Q: The target is the dissimilatory-type sulfite reductase subunit gamma: MATRTIAGKTVQVNDEGFMTNAAEWTREMAPELAQGEGIAELTPAHWKVIDFCRESASNLDGKSPTLRQITTGTGISTKELFALFPKGPAKKVAKISGLGKPEGCV

The starting nanobody, numbered sequentially along its chain, is: QLQLVESGGGLVQAGGSMRLSCAASRNISTDLVGWHRQAPGKQRELVAKILYIWTDYADSVKGRFTISRDNTKNTVYLQMNSLKVEDTAVYYCAAYDFAAQQRYWGQGTQVTVSS

A model of the two together, with the target as the first chain:
Amino acid sequence: MATRTIAGKTVQVNDEGFMTNAAEWTREMAPELAQGEGIAELTPAHWKVIDFCRESASNLDGKSPTLRQITTGTGISTKELFALFPKGPAKKVAKISGLGKPEGCV
Amino acid sequence: QLQLVESGGGLVQAGGSMRLSCAASRNISTDLVGWHRQAPGKQRELVAKILYIWTDYADSVKGRFTISRDNTKNTVYLQMNSLKVEDTAVYYCAAYDFAAQQRYWGQGTQVTVSS
């Protein structure tokens, strides 16, 4: 467990880089977190996914949804998700959204 | 734009049941849809919400109210059982459109529970 400063606020993160208290996240943190995942700009399409994941987390014990849950719940294709979040969309979305690692994700 | 129209409210005796409907002007299967209520002199509160396969309820209504939807009719329902006088309020349907990043509200329907 470590602390990080994101958008001027101190938050707790685990060794894999996931925030451990979803309540510490603010919307203003997302662009900085995204840059750490190699995403320079958050478009409305990115925010659709982020907001879906944030709204879902209370039903997933603070974890972000899996890739399949995102595609099914939003209607966004796997191909589009990989275009928005290259090289591991489910993990990247979880980190950017300040949520725990998706179930079954390594 | 999304338009929401609530119906099904009215007067009901305590212990009774009532079903509210919220008809949407487009498919809302991927929206976050909820029922909120506002009693006189009180703040509007979330009663129930549905997203994807997940439903959540306020503690005060758990076990008595059920949110559901029929995507073929673009309609979300609130089945209210074992009604109490404290359930008296104006009930509002709300939908959050993730693509537009906007929340839309209906005009509300009055539910009055008499003792």
């Amino acid at each position: 467990m470590a602390t990080r400063t994101i958008a001027g606020k101190t938050v707790q993160v685990n060794d894999e880089g996931f925030m451990t208290n979803a309540a510490e996240w603010t919307r203003e943190m997302a662009p900085e977190l995204a840059q750490g995942e190699g995403i320079a700009e958050l478009t409305p399409a990115h925010w659709k996914v982020i907001d879906f994941c944030r709204e879902s987390a209370s039903n997933l014990d603070g974890k972000s949804p899996t890739l399949r849950q995102i595609t099914t719940g939003t209607g966004i294709s796997t191909k589009e998700l990989f275009a928005l979040f290259p090289k591991g969309p489910a993990k990247k979305v979880a980190k950017i959204s300040g949520l725990g690692k998706p179930e079954g994700c390594v | 734009q999304l338009q929401l129209v609530e119906s099904g409210g009215g007067l009901v005796q305590a212990g009774g049941s009532m079903r509210l409907s919220c008809a949407a002007s487009r498919n809302i299967s991927t929206d976050l849809v909820g029922w909120h209520r506002q009693a006189p002199g009180k703040q509007r509160e979330l009663v129930a919400k549905i997203l994807y396969i997940w439903t959540d309820y306020a503690d005060s209504v758990k076990g008595r109210f059920t949110i559901s939807r029929d995507n073929t009719k673009n309609t979300v329902y609130l089945q209210m059982n074992s009604l109490k006088v404290e359930d008296t309020a104006v009930y509002y349907c709300a939908a959050y459109d993730f693509a537009a990043q906007q929340r839309y509200w209906g005009q509300g329907t009055q539910v009055t529970v008499s003792s």

A: All the structures and outcomes discussed here are model predictions, and none is an experimental measurement.

Q: Round 1 gives the binder T30Y in CDR1, D56R in CDR2 and F98M in CDR3. What happens?

A: It is a predicted gain, and this design becomes the incumbent. Binder position 30 leaves target T74 and only grazes K48, while position 56 loses its hydrogen bond to target N59. Where F98 lay against target K48, D51, F52 and E55, methionine keeps D51 and adds a backbone hydrogen bond to R27. The binder also shifts, moving its Y52 from target T72 and G73 onto K48 and F52. No single mutation can take the credit.

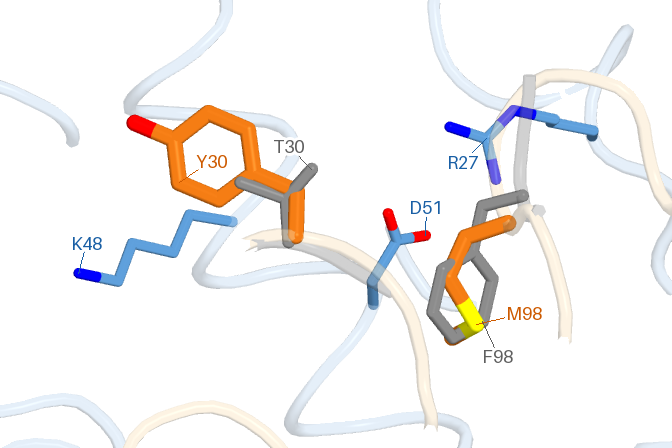
F98M and T30Y near target R27, K48 and D51, with old side chains gray, new ones orange and target residues blue. Dashes in these pictures mark polar contacts in a single prediction; the text counts only contacts that most of the models share.

Q: What about I53N, W54P and Q101R in round 2?

A: They are predicted to destabilize the complex greatly, and no reliable pose emerges. In the incumbent, I53 and W54 both form backbone hydrogen bonds with target G73, W54 covers target F52, E55 and S56, and Q101 rests on target R27. Proline lacks both an aromatic ring and a backbone NH, so it plausibly disrupts this stretch of CDR2.

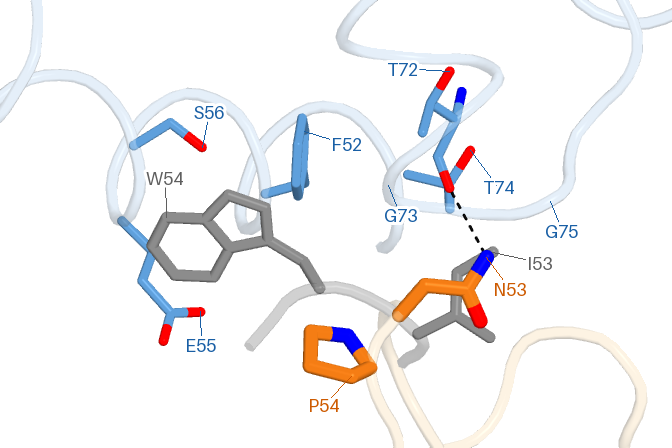
I53N and W54P beside target F52, E55, S56 and T72 to G75.

Q: Round 3 makes Y52R, I53M and R56L, all in CDR2. How does it fare?

A: The predicted loss is large. Binder position 52 leaves target K48 and F52 for the stretch from T72 to G75. M53 loses the backbone bond to target G73, and L56 only brushes target S56 and L60. With the binder displaced, its M98 also lets go of target R27. The tyrosine ring may help hold CDR2 in register.

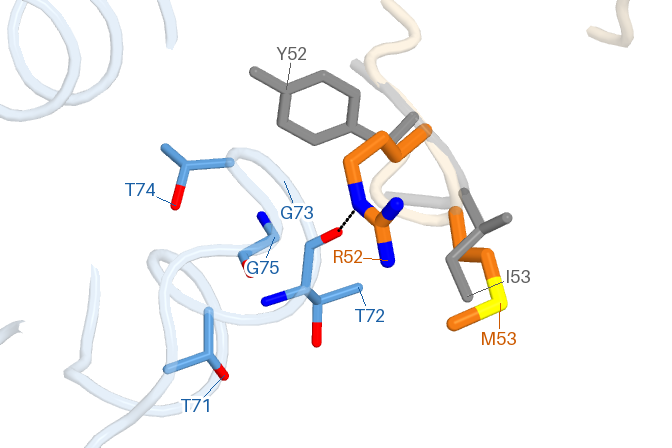
Y52R and I53M with target T71 to G75.

Q: And I53Y with M98F in round 4?

A: This pair is predicted to stabilize the complex, so it is carried forward in the new incumbent. Y53 keeps the backbone bond to target G73, and its packing moves from target T72, G73 and T74 to G73, T74 and G75. A flat ring may suit the backbone that glycines leave exposed. F98 makes the same contacts with target R27 and D51 as methionine did. Binder Y52 loses a hydrogen bond to the backbone of target K48, and the two mutations' shares of the gain cannot be separated.

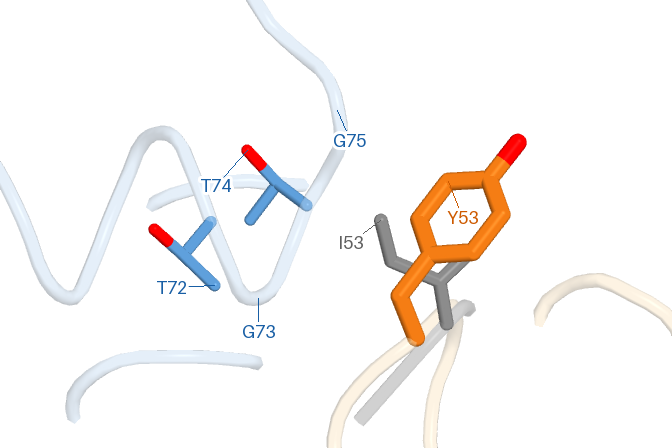
I53Y against target T72 to G75.

Q: Round 5 brings L32F, Y53Q and W54Y. What is the result?

A: A large predicted loss, with no dependable placement of the binder. Its CDR1 residue L32 had packed on target E55, Y53 on target G73 to G75, and W54 on target F52, E55 and S56. Reshaping three packing residues at once may be too much for this surface.

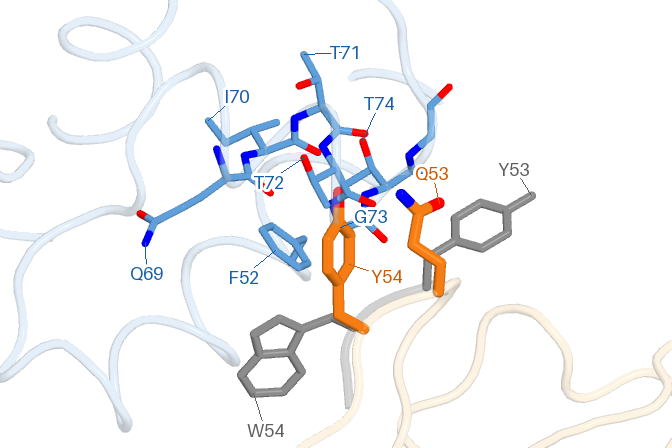
W54Y and Y53Q near target F52 and Q69 to G75.

Q: What do L32Y and K49P do in round 6?

A: They are predicted to destabilize the complex. Y32 still lies against target E55, but proline removes the salt bridge from binder K49 to that glutamate and finds no lasting contact. Losing the charge pair is a likely cause, despite extra packing by binder Y30 and F98.

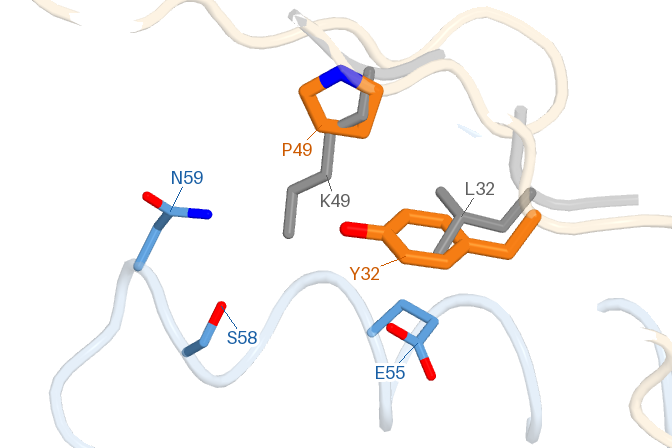
L32Y and K49P with target E55, S58 and N59.

Q: Round 7 has Y52I, Y53D and W54Y. How do they do?

A: They bring a heavy predicted loss and leave the pose uncertain. The three original aromatics span target K48, F52, E55, S56 and G73 to G75. Each replacement is smaller, and aspartate adds a charge that is costly to bury, so lost packing is a reasonable guess.

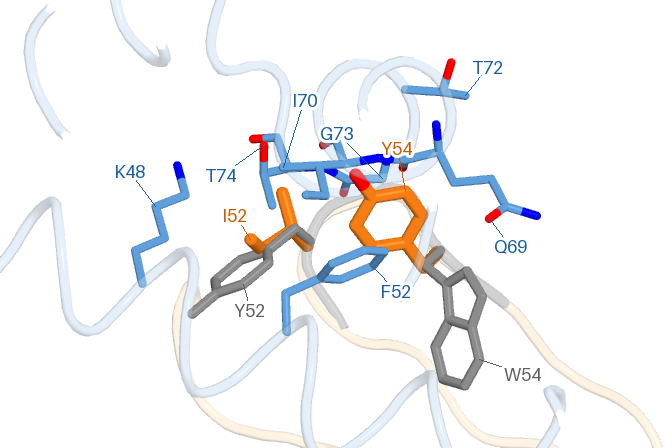
W54Y and Y52I near target K48, F52 and T72 to T74.

Q: What follows from L32S and L51F in round 8?

A: The complex is predicted to be strongly destabilized. S32 adds a hydrogen bond to target E55, and F51, in CDR2, touches target F52 and E55 just as leucine did. The contacts do not explain this loss.

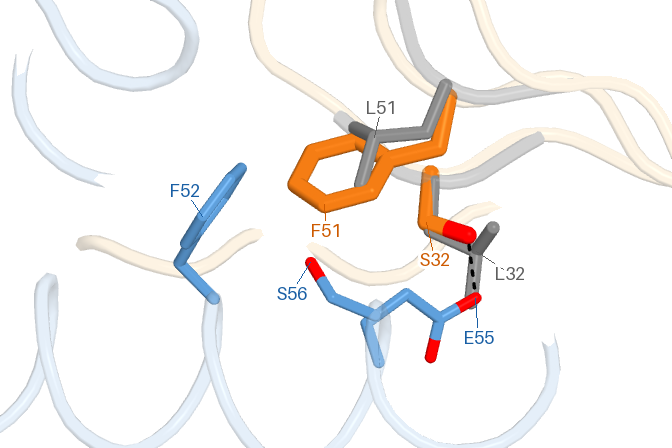
L51F and L32S beside target F52, E55 and S56.

Q: And R56K with Q101G in round 9?

A: That is a large predicted loss. Binder R56 had packed on target N59, whereas lysine only skims S58 and N59. Glycine removes the CDR3 side chain resting on target R27, and binder F98 loses its backbone bond to that same arginine. A more flexible CDR3 may be part of the cost.

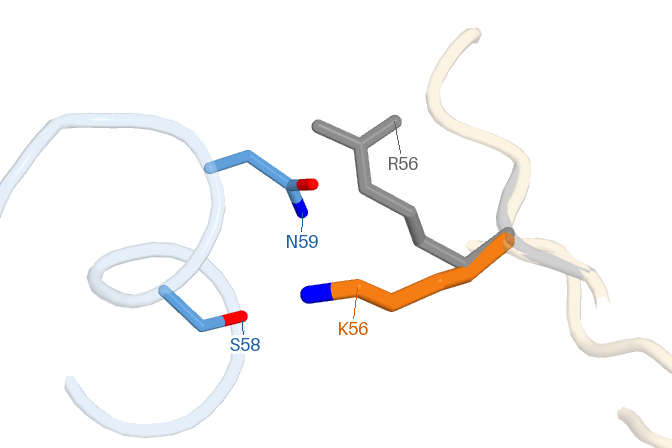
R56K with target S58 and N59.

Q: Round 10 pairs L32T with F98M. What comes of it?

A: A predicted loss. T32 keeps the packing on target E55 and adds a hydrogen bond, M98 preserves the contacts with target R27 and D51, and binder R56 gains a hydrogen bond to target N59. Nothing there accounts for the result, which shows that extra hydrogen bonds need not improve a design.

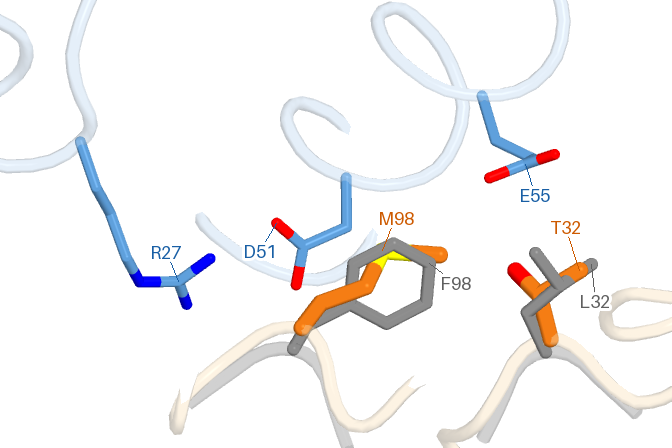
F98M and L32T near target R27, D51 and E55.

Q: How about Y53Q and F98Q in round 11?

A: They are predicted to destabilize the complex severely. Q53 keeps the backbone bond to target G73 but trades the ring's packing for a hydrogen bond to the backbone of target G75. Q98 retains the contacts with target R27 and D51. Replacing two rings with polar side chains may bury less nonpolar surface.

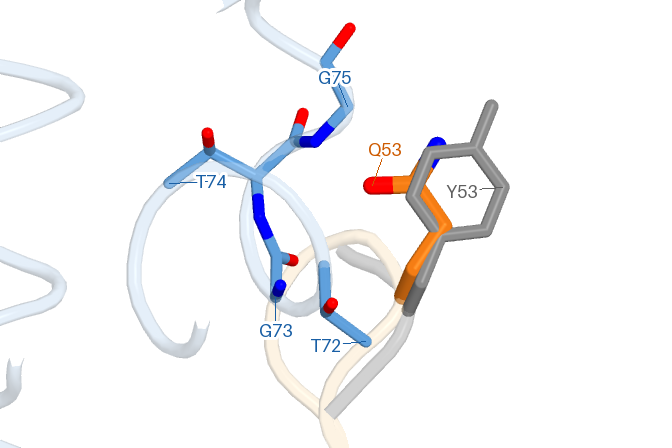
Y53Q alongside target T72 to G75.

Q: Round 12 combines L32N, Y53R and F98Y. Where does that lead?

A: To a large predicted loss. N32 hardly reaches target E55, and R53 loses both the packing and the backbone bond at target G73. Y98 hydrogen bonds to target D51 and packs on W47 and K48, but no longer holds R27. The binder shifts, pulling its Y52 off target K48 and T74, and the new contacts apparently do not compensate.

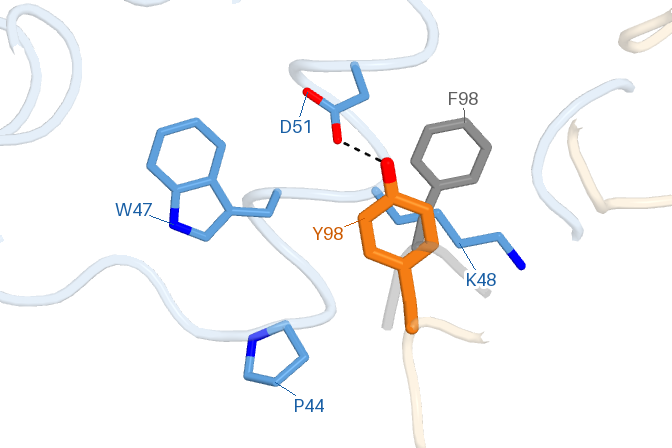
F98Y with target P44, W47, K48 and D51.

Q: What about Y53Q, R56V and A99T in round 13?

A: Predicted stability is essentially unchanged, and the incumbent stays. Q53 again swaps packing for a hydrogen bond to target G75. V56 packs on target N59 as arginine did, now joined by binder W54, and T99, like alanine, just grazes target R27. Since Y53Q is tolerated here, F98Q looks the likelier cause in round 11, though the other mutations here could be masking a cost.

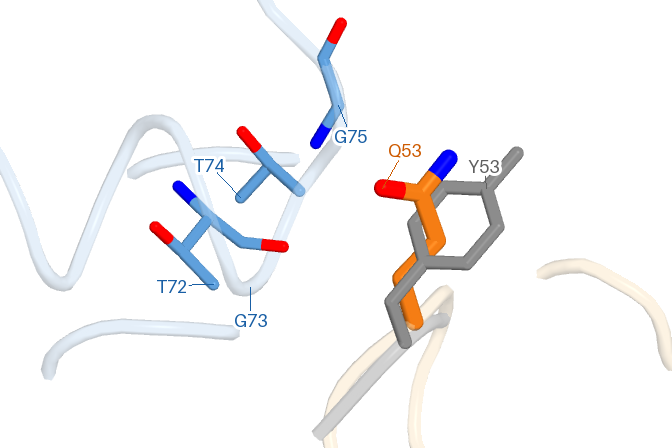
Y53Q next to target T72 to G75.

Q: Round 14 introduces Y52Q, Y53D and Q101W. What is predicted?

A: A steep predicted loss, with no trustworthy pose. The binder gives up the rings that covered target K48, F52 and G73 to G75, and gains a much bulkier residue at the position facing target R27. Any of these could contribute.

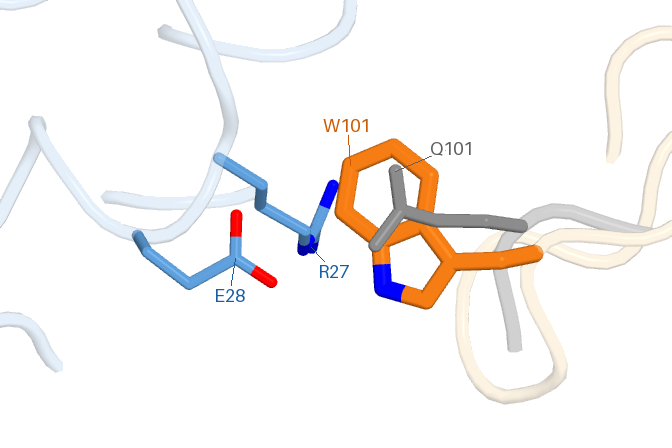
Q101W near target R27 and E28.

Q: And L51P, Y52F and Y53V in round 15?

A: These are predicted to destabilize the complex sharply, and the binding arrangement is unresolved. Binder L51 had packed on target F52 and E55. Proline there might distort the backbone leading into positions 52 and 53, so the mild Y52F mutation cannot be judged on its own.

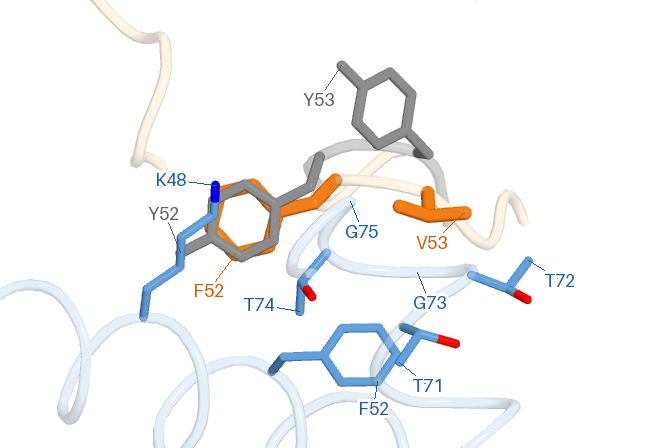
Y52F and Y53V with target K48, F52 and T71 to G75.

Q: Round 16 makes Y30D, L51H and Y53T. How does it compare?

A: The predicted loss is large, and the binder has no well-defined position. Its Y30 only brushed target K48, so suspicion falls more on a polar histidine replacing leucine against target F52, or on the missing ring over target G73 to G75.

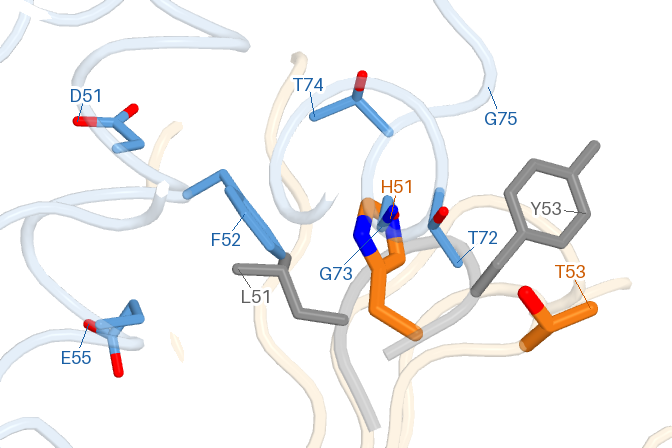
L51H and Y53T near target D51, F52, E55 and T72 to G75.

Q: What do L32F, Y53L and R56K give in round 17?

A: A major predicted loss, without a credible pose. The original residues packed on target E55, G73 to G75, and N59, respectively. Keeping broadly similar chemistry is evidently not enough, perhaps because shape matters too.

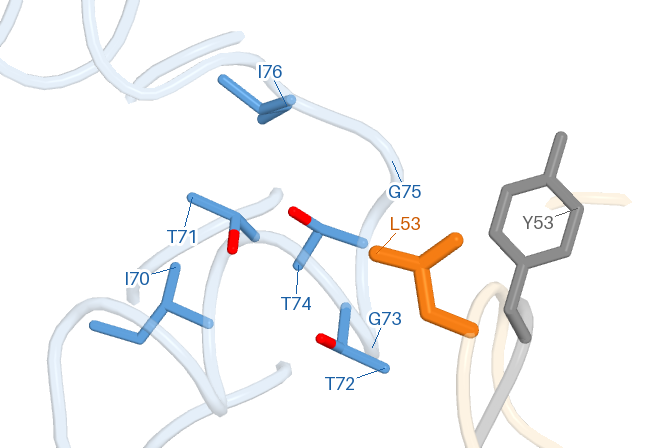
Y53L beside target I70 to I76.

Q: And Y30R, Y52R and F98P in round 18?

A: They are predicted to destabilize the complex greatly. The binder docks differently, and none of the new residues keeps a steady hold on the target. Y52's packing on target K48, F52 and T74 is gone, as are F98's contacts with target R27 and D51. Proline may reshape CDR3, and arginines may be unwelcome near the positive charge of target K48.

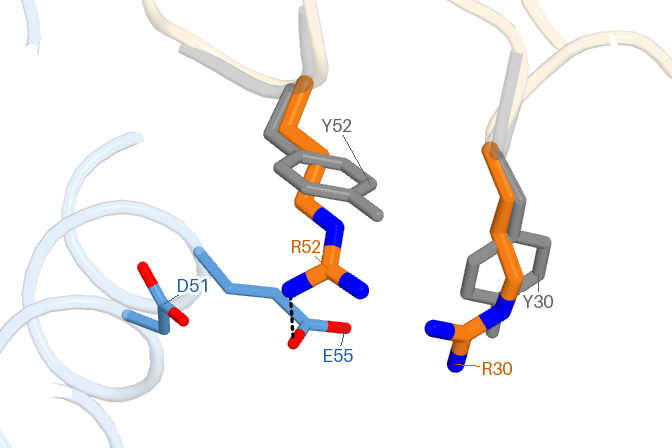
Y52R and Y30R with target D51 and E55.

Q: Which design is best overall?

A: The incumbent from round 4, a large predicted gain over the start, with a confidently modelled interface. It carries T30Y, I53Y and D56R, with position 98 back to phenylalanine: QLQLVESGGGLVQAGGSMRLSCAASRNISYDLVGWHRQAPGKQRELVAKILYYWTRYADSVKGRFTISRDNTKNTVYLQMNSLKVEDTAVYYCAAYDFAAQQRYWGQGTQVTVSS

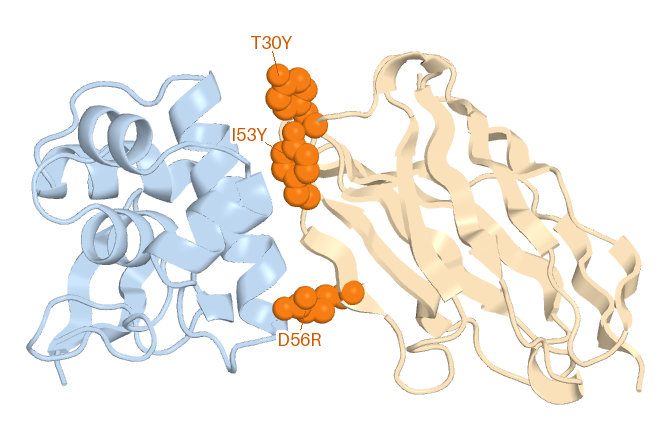
The whole final complex, with the target pale blue, the binder pale orange and side chains that differ from the start as orange spheres.

Q: What does this target want from a binder?

A: The predictions favor an interface carried by an aromatic CDR2: Y52 on target K48, F52 and T74, W54 on target F52, E55 and S56, and position 53 bonded backbone to backbone with target G73. Tyrosine suits that position, though glutamine is tolerated in one combination. Around target E55, they favor a positive K49 for the salt bridge and leucines at binder positions 32 and 51.

In CDR3, they favor a nonpolar residue such as phenylalanine at 98, lying on target D51 with its backbone bonded to R27, where binder Q101 also rests. Binder position 56 can meet target N59 with arginine or valine, while Y30 makes little direct contact.

Because the mutations come in groups, these preferences are inferences. Still, the predictions disfavor every design that puts proline in these loops, replaces either leucine, or changes binder Y52, W54 or Q101, even when new hydrogen bonds appear.